# Reshaping a minibinder for a Flavobacterium DUF1877 protein

The target is a DUF1877 domain-containing protein from Flavobacterium.

Target sequence: MALTGSLYKLSNEELKNQIKNKFSELESLKETADLSYYAIDLLEILNKFSGLGSETVGKIIQGDNSFSPEDGYIGYSSSEEVKINKETILDKITIEKFVEFWETGEQQNFAHTQSQNKTFVLKYFENIKEAYETAVNENMALIFRIG

Starting binder: GSAGYRKLTAEQKRKIQAFVKEKIDKRGFKTDKDQLLDEVVKKFNFKGVSDKAIRRVAIRERAKKLYLWIRDFNKR

Every structure and binding effect described here is a computed prediction, and none has been measured.

## 1. What do Leu66Ile and Ile70Lys do together?

Both positions lie on the binder's third helix. Leu66 rests against target Leu3 and Gly72, while Ile70 meets target Tyr73 and Ile146 and hydrogen-bonds through its backbone to target Gln62.

The variant is a poorer predicted binder than the start, and it cannot be placed reliably on the target. Putting a charged lysine among hydrophobic neighbors is a plausible cost, though either replacement could be responsible.

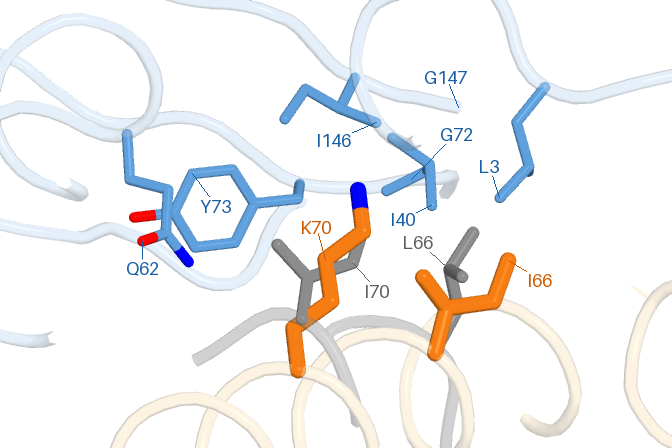
Ile70Lys and Leu66Ile are overlaid on the earlier pose, with old side chains in gray, new ones in orange, and target residues including Leu3, Tyr73 and Ile146 in blue. Throughout, dashed lines are the polar contacts of just the one model drawn; a bond that most other predictions lack is treated as absent in the text.

## 2. How does Ala63Trp fare alongside Leu66Val?

On the binder's third helix, little Ala63 sits against target Asp71, one turn from where Leu66 meets target Leu3 and Gly72.

The calculation disfavors this pair relative to the start and leaves its binding position uncertain. Tryptophan may crowd a close approach to the target loop, or valine may fall short of leucine's partners.

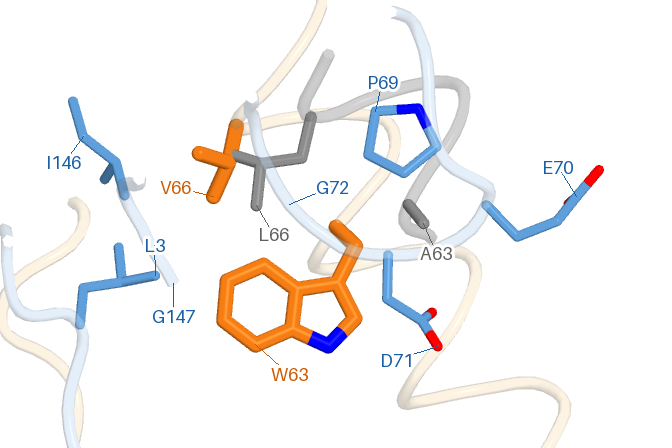
Ala63Trp and Leu66Val appear near target Leu3, Asp71 and Gly72.

## 3. What happens with Ala63Asn and Ile70Leu?

The binder alanine beside target Asp71 becomes larger and polar, and the isoleucine against target Tyr73 and Ile146 becomes its isomer, leucine.

This variant is expected to be a weaker binder than the start. With no dependable model of the complex, the cause is open, but asparagine is the bigger chemical change and may not fit where alanine does.

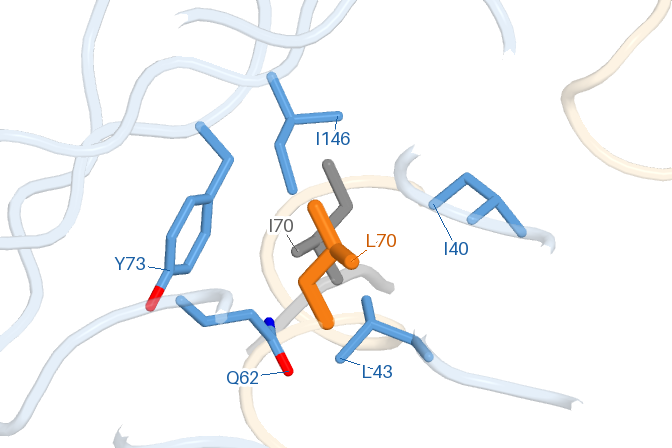
Ile70Leu is shown with target Gln62, Tyr73 and Ile146.

## 4. What is the effect of Asp32Glu?

Asp32, in a binder loop, hydrogen-bonds to the backbone of target Met1. Glutamate keeps the charge and adds a methylene group.

The calculation neither favors nor disfavors the replacement, so the start remains the running best. The variant's placement is uncertain, leaving it unclear whether the hydrogen bond survives.

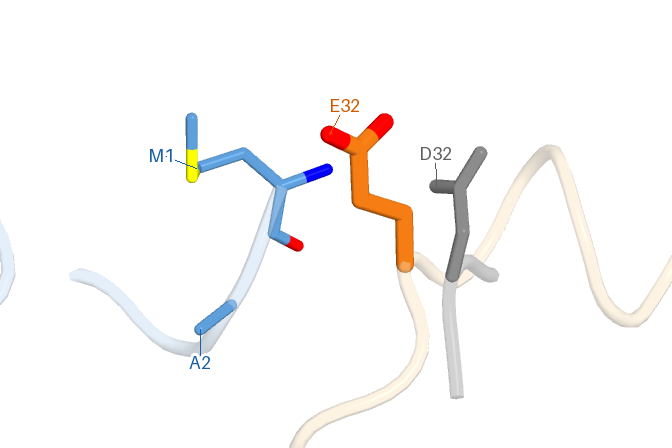
Asp32Glu is drawn beside target Met1 and Ala2.

## 5. What comes of pairing Arg60Ala with Ile70Leu?

Arg60, on the binder's third helix, only grazes target Glu70. Farther along, binder Ile70 leans on target Tyr73 and Ile146.

The result is a poorer predicted binder than the start, without a trustworthy pose. Removing a positive charge near an acidic loop could matter, but the effects of the two replacements cannot be separated here.

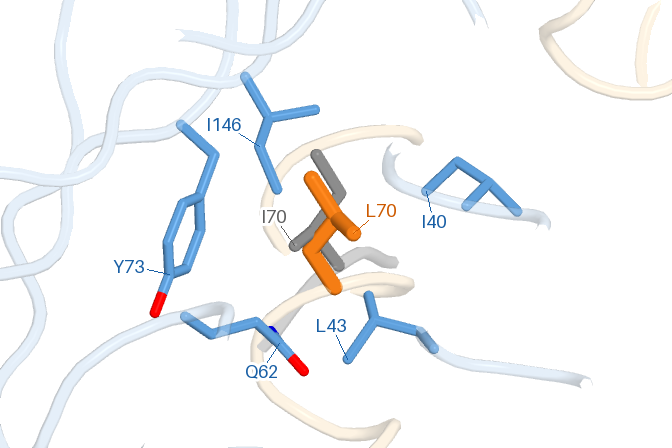
Ile70Leu sits among target Ile40, Leu43, Gln62, Tyr73 and Ile146.

## 6. How does Ile70Ala behave alone?

This replacement trims the binder side chain that touches target Tyr73 and Ile146 to a methyl group.

Against the start, the variant is disfavored by the calculation. Its contacts cannot be assigned with confidence, but alanine probably covers too little of this hydrophobic surface.

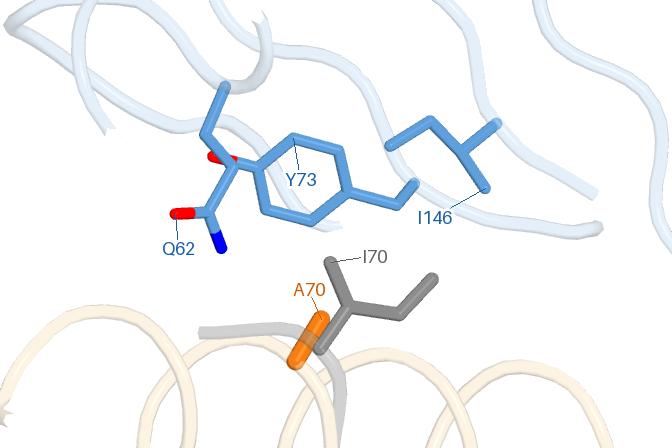
Ile70Ala is overlaid on the earlier pose beside target Gln62, Tyr73 and Ile146.

## 7. What about Ile70Asp with Phe73Ser?

Binder Ile70 contacts target Tyr73 and Ile146. A helical turn later, binder Phe73 lies against target Ile40, Leu43 and Glu44.

The variant is expected to be a weaker binder than the start, and no reliable arrangement emerges. Both replacements put small polar groups where nonpolar side chains were, which likely sacrifices packing.

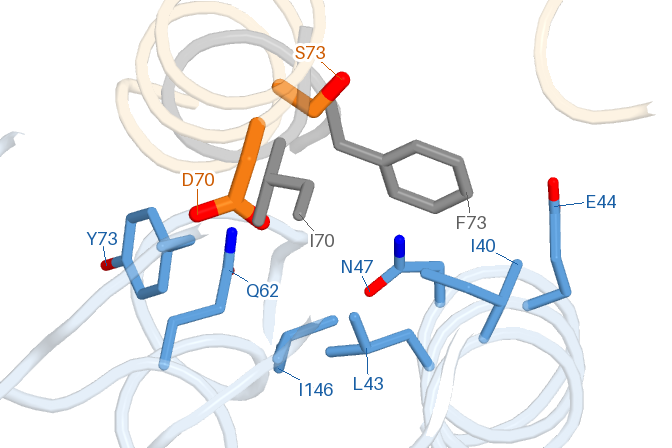
Ile70Asp and Phe73Ser are superimposed on the earlier pose near target Ile40, Leu43, Tyr73 and Ile146.

## 8. What does Leu66Ser do?

The binder leucine facing target Leu3 and Gly72 becomes a short side chain with a hydroxyl group.

Serine makes a poorer predicted binder than the start, which is still the running best. The pose is unresolved, but the loss of leucine's reach and hydrophobic surface is a reasonable explanation.

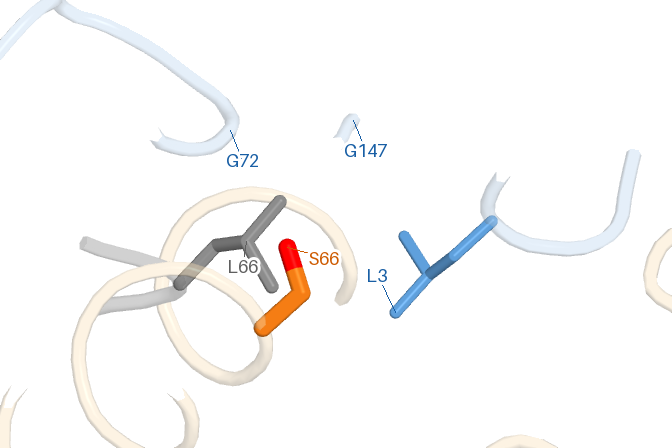
Leu66Ser appears with target Leu3, Gly72 and Gly147.

## 9. How does Arg71Lys compare?

Arg71, on the binder's third helix, makes only glancing contact with target Gln62, Ser66 and Tyr73. Lysine carries the same charge on a smaller tip.

This variant is expected to be a far stronger binder and becomes the running best. Binder Lys71 hydrogen-bonds to target Ser66. Elsewhere, binder Asp32 and Lys33 gain contacts with target Met1, and binder Ala63 settles against target Gly72, although binder Ile70 and Phe73 give up some contacts. The spread of these changes suggests that lysine lets the whole binder sit a little differently.

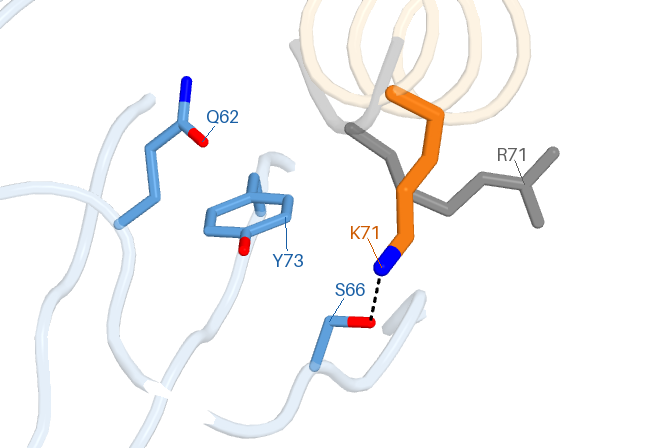
Arg71Lys is shown facing target Gln62, Ser66 and Tyr73.

## 10. What follows from Lys30Arg and Ala63Gly?

With Lys71 carried forward, binder loop residue Lys30 just brushes target Ala2, and binder Ala63 nestles against target Asp71 and Gly72.

The calculation disfavors the pair relative to the running best. Binder Arg30 finds no lasting partner, and Gly63 only skims the target loop from Glu70 to Gly72, while other contacts along the helix shift. Glycine removes a packing methyl group and tends to destabilize helices, so it is a likely, though unproven, contributor.

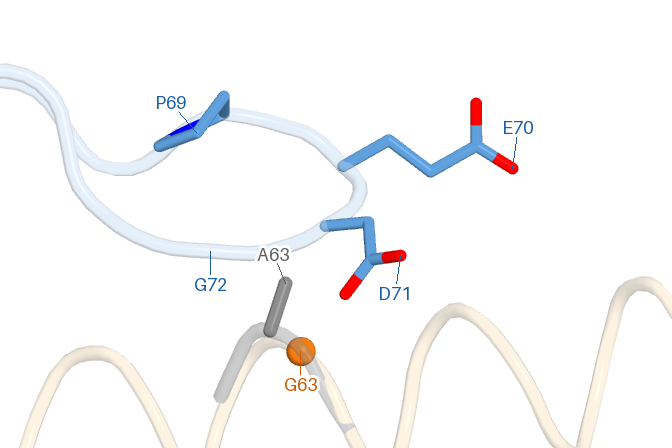
Ala63Gly is drawn against the target loop from Pro69 to Gly72.

## 11. How do Ile70Leu and Phe73Ile fare together?

In the running best, binder Ile70 touches target Gln62 and Tyr73. Binder Phe73 spreads across target Leu43, Glu44, Asn47 and Ser54.

The variant is a better predicted binder, and both replacements join Lys71 in the running best. Binder Leu70 keeps target Tyr73, reaches target Ile146 and makes a backbone hydrogen bond to target Gln62. Binder Ile73 rests on target Leu43, and binder Asn74 trades its hydrogen bond to target Gln62 for a backbone one with target Glu55.

Ile70Leu also appears in the disfavored variants 3 and 5, with different partners and without Lys71. Those partners may have masked its value, or leucine may fit best beside a smaller residue at position 73.

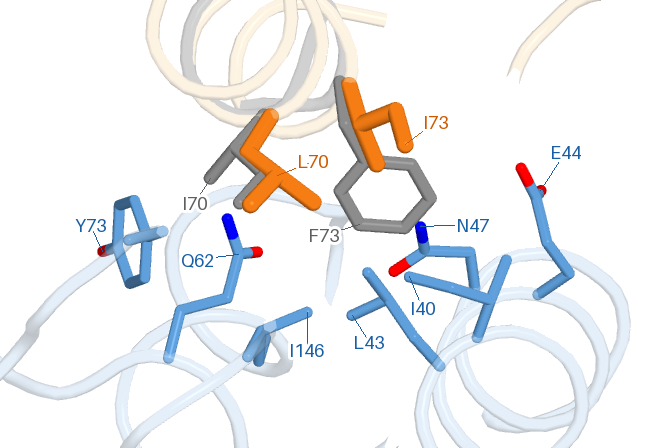
Phe73Ile and Ile70Leu appear with target Leu43, Gln62, Tyr73 and Ile146.

## 12. What is the effect of Leu66Tyr?

Binder Leu66 now fits against target Leu3, Gly72 and Tyr73. Tyrosine brings a rigid ring tipped with a hydroxyl.

The calculation strongly disfavors this variant against the running best and gives it no convincing placement. The ring may be too bulky. Taken with the serine result, this suggests a site suited to a medium-sized hydrophobic side chain.

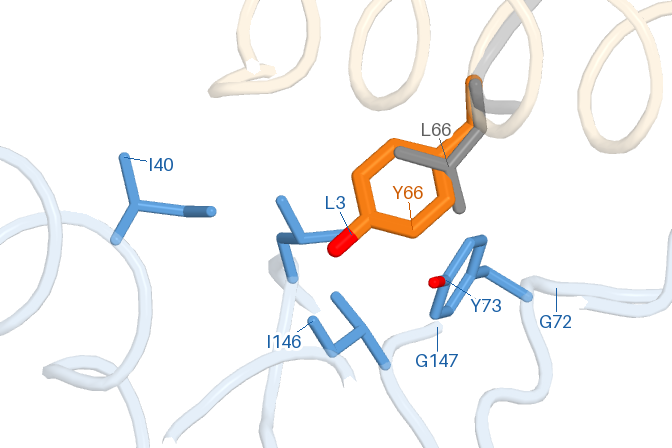
Leu66Tyr is overlaid on the earlier pose near target Leu3, Gly72, Tyr73 and Ile146.

## 13. What does Arg60Lys change?

In the running best, binder Arg60 hydrogen-bonds to the backbone of target Ser68 and Pro69 and to that serine's side chain. It also lies along target Glu70.

Lysine gives a far poorer predicted binder. It retains only a faint contact with target Glu70. Since the charge is unchanged, the likely difference is arginine's longer reach and its broad, hydrogen-donating guanidinium group.

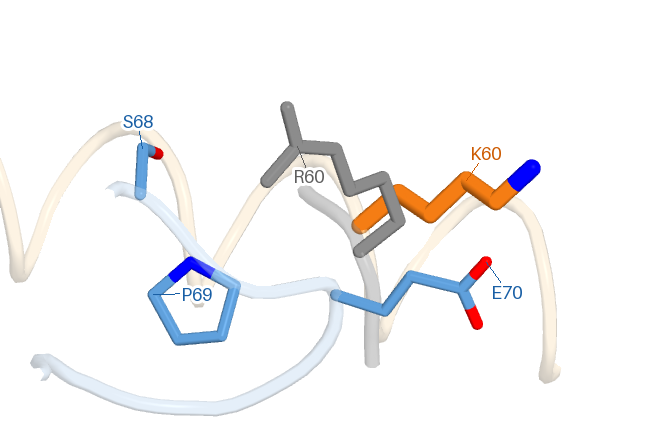
Arg60Lys is shown beside target Ser68, Pro69 and Glu70.

## 14. How does Leu70Tyr compare?

Binder Leu70 presses against target Tyr73 and Ile146, with its backbone hydrogen-bonded to target Gln62.

With tyrosine, the design is expected to be a much weaker binder than the running best. Its pose is too uncertain to read, but a site where alanine seems too small may also lack room for an aromatic ring.

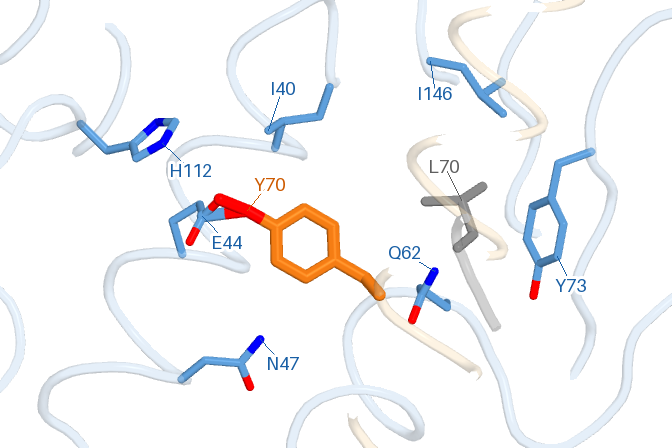
Leu70Tyr is drawn among target residues including Ile40, Gln62, Tyr73 and Ile146.

## 15. What happens with Asp34Gln and Leu66Val?

Asp34, on the binder's second helix, lightly contacts target Met1. Binder Leu66 sits against target Leu3, Gly72 and Tyr73.

This pair is a much poorer predicted binder than the running best and has no well-defined pose. Valine is shorter than leucine and less comfortable in a helix, which would also fit variant 2, but neither variant tests it alone.

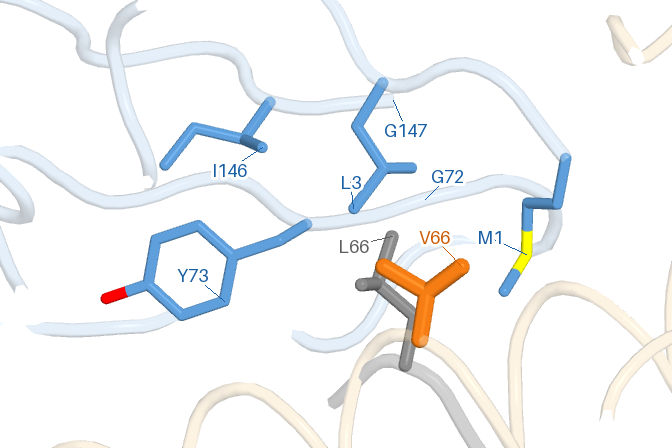
Leu66Val appears near target Leu3, Gly72, Tyr73 and Ile146.

## 16. What does Arg56Gln do?

Arg56, on the binder's third helix, forms a salt bridge with target Glu70 in the starting design but has no consistent partner in the running best. Glutamine is polar and neutral.

The replacement is heavily disfavored by the calculation. Binder Gln56 merely brushes target Glu70, and the contacts do not explain so large a change. Longer-range attraction between arginine and the acidic target loop may be what is lost.

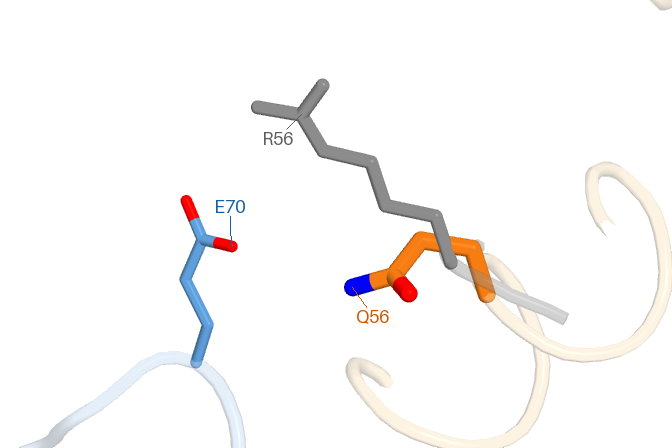
Arg56Gln is shown with target Glu70.

## 17. What does Arg56Trp do?

The same binder arginine, lacking a steady partner in the running best, now becomes a large aromatic residue.

This variant is expected to be a far weaker binder. Binder Trp56 hardly reaches target Glu70. Binder Arg60 loses hydrogen bonds to target Ser68 and Pro69, and binder Asn74 loses its backbone bond to target Glu55. Both replacements at position 56 remove a positive charge, which supports an electrostatic explanation.

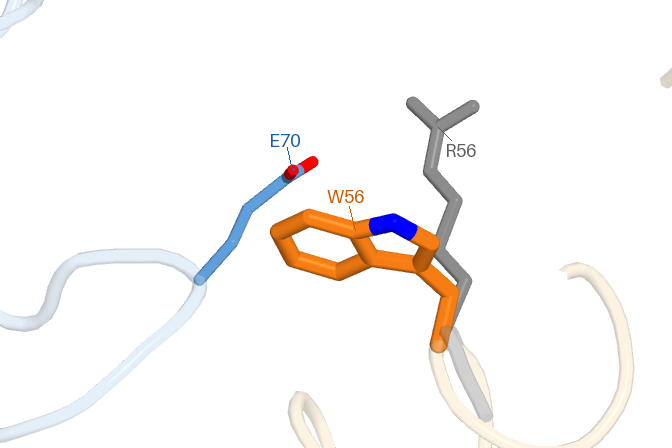
Arg56Trp is drawn next to target Glu70.

## 18. What comes of Lys33Asn with Asn74Asp?

Lys33, on the binder's second helix, forms a salt bridge with target Asp71 and a backbone hydrogen bond with target Met1. On the third helix, the backbone of Asn74 bonds to target Ser54 and Glu55.

Compared with the running best, the calculation strongly disfavors this variant and cannot position it confidently. Both replacements make the binder more negative near acidic target residues, so either could contribute.

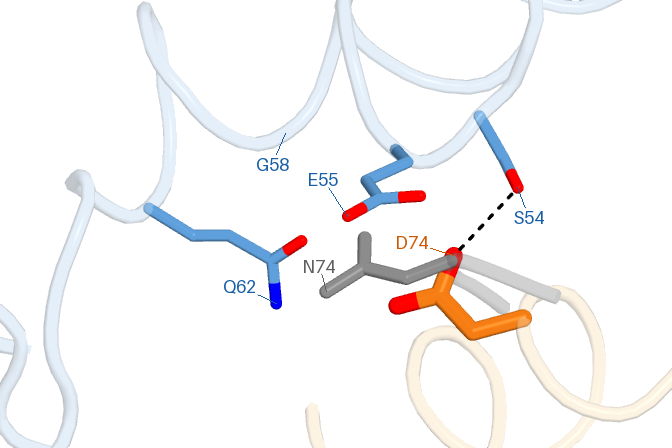
Asn74Asp appears with target Ser54, Glu55, Gly58 and Gln62.

## 19. How do Phe29Ile and Trp69Tyr fare together?

Phe29, in a binder loop, touches target Leu3. Trp69, on the binder's third helix, rests on target Ile40.

The pair is favored by the calculation and becomes the running best. Binder Ile29 now contacts target Ile40, while binder Tyr69 keeps that same partner and adds a hydrogen bond to target Glu44.

Binder Lys30 gains a salt bridge with target Asp41 and a hydrogen bond to the backbone of target Tyr37, and binder Asp34 bonds to the backbone of target Met1. Binder Arg60 and Tyr67 lose hydrogen bonds. A repositioned loop and the new hydroxyl may outweigh those losses, but neither replacement can take sole credit.

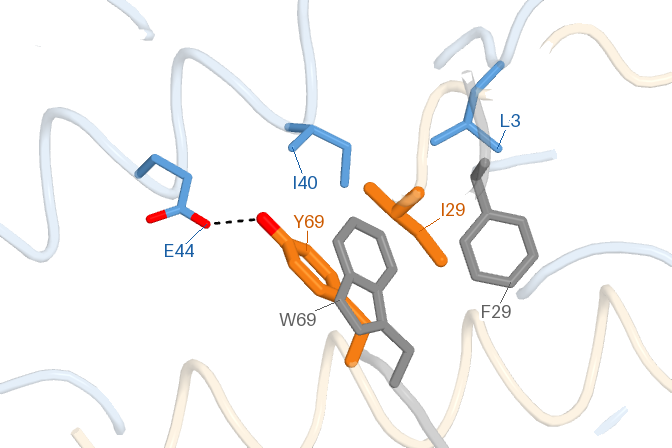
Trp69Tyr and Phe29Ile are shown with target Leu3, Ile40 and Glu44.

## What does this target want from a binder?

The best design overall is variant 19, which carries Phe29Ile, Trp69Tyr, Ile70Leu, Arg71Lys and Phe73Ile. It is a far better predicted binder than the start, with a confidently modelled interface.

Final binder: GSAGYRKLTAEQKRKIQAFVKEKIDKRGIKTDKDQLLDEVVKKFNFKGVSDKAIRRVAIRERAKKLYLYLKDINKR

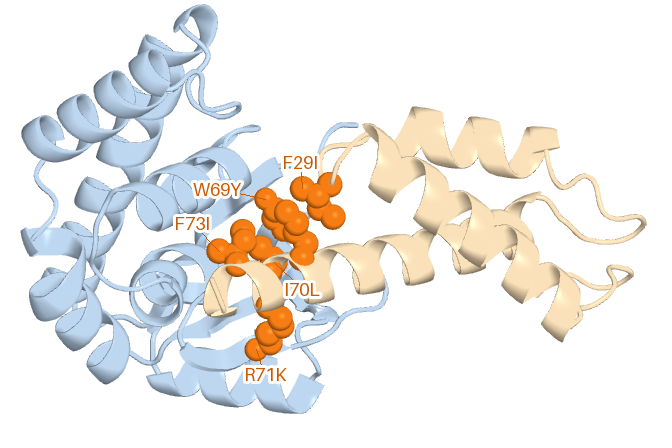
The whole complex shows the target in pale blue and the binder in pale orange, with side chains that differ from the start as orange spheres.

The predictions favor a stripe of modestly sized nonpolar side chains along the binder's third helix. Binder Ala63 sits close to target Asp71, and binder Leu66 and Leu70 together cover target Leu3, Gly72, Tyr73 and Ile146. Binder Ile73 meets target Leu43, while binder Tyr69 and the loop's Ile29 share target Ile40.

Around that stripe, they favor positive charges facing the target's acids. In the final model, binder Arg56 and Arg60 pair with target Glu70, binder Lys33 and Arg62 with target Asp71, binder Lys30 with target Asp41, and binder Arg76 with target Glu44. The choice of side chain matters too: single replacements strongly favor arginine at binder position 60 but lysine at 71.

The predictions argue against small side chains or tyrosine at binder positions 66 and 70, and against removing the charge at 56. More tentatively, since the evidence comes from paired replacements, they also favor keeping binder Ala63, Lys33 and Asn74 and avoiding a small polar residue at 73.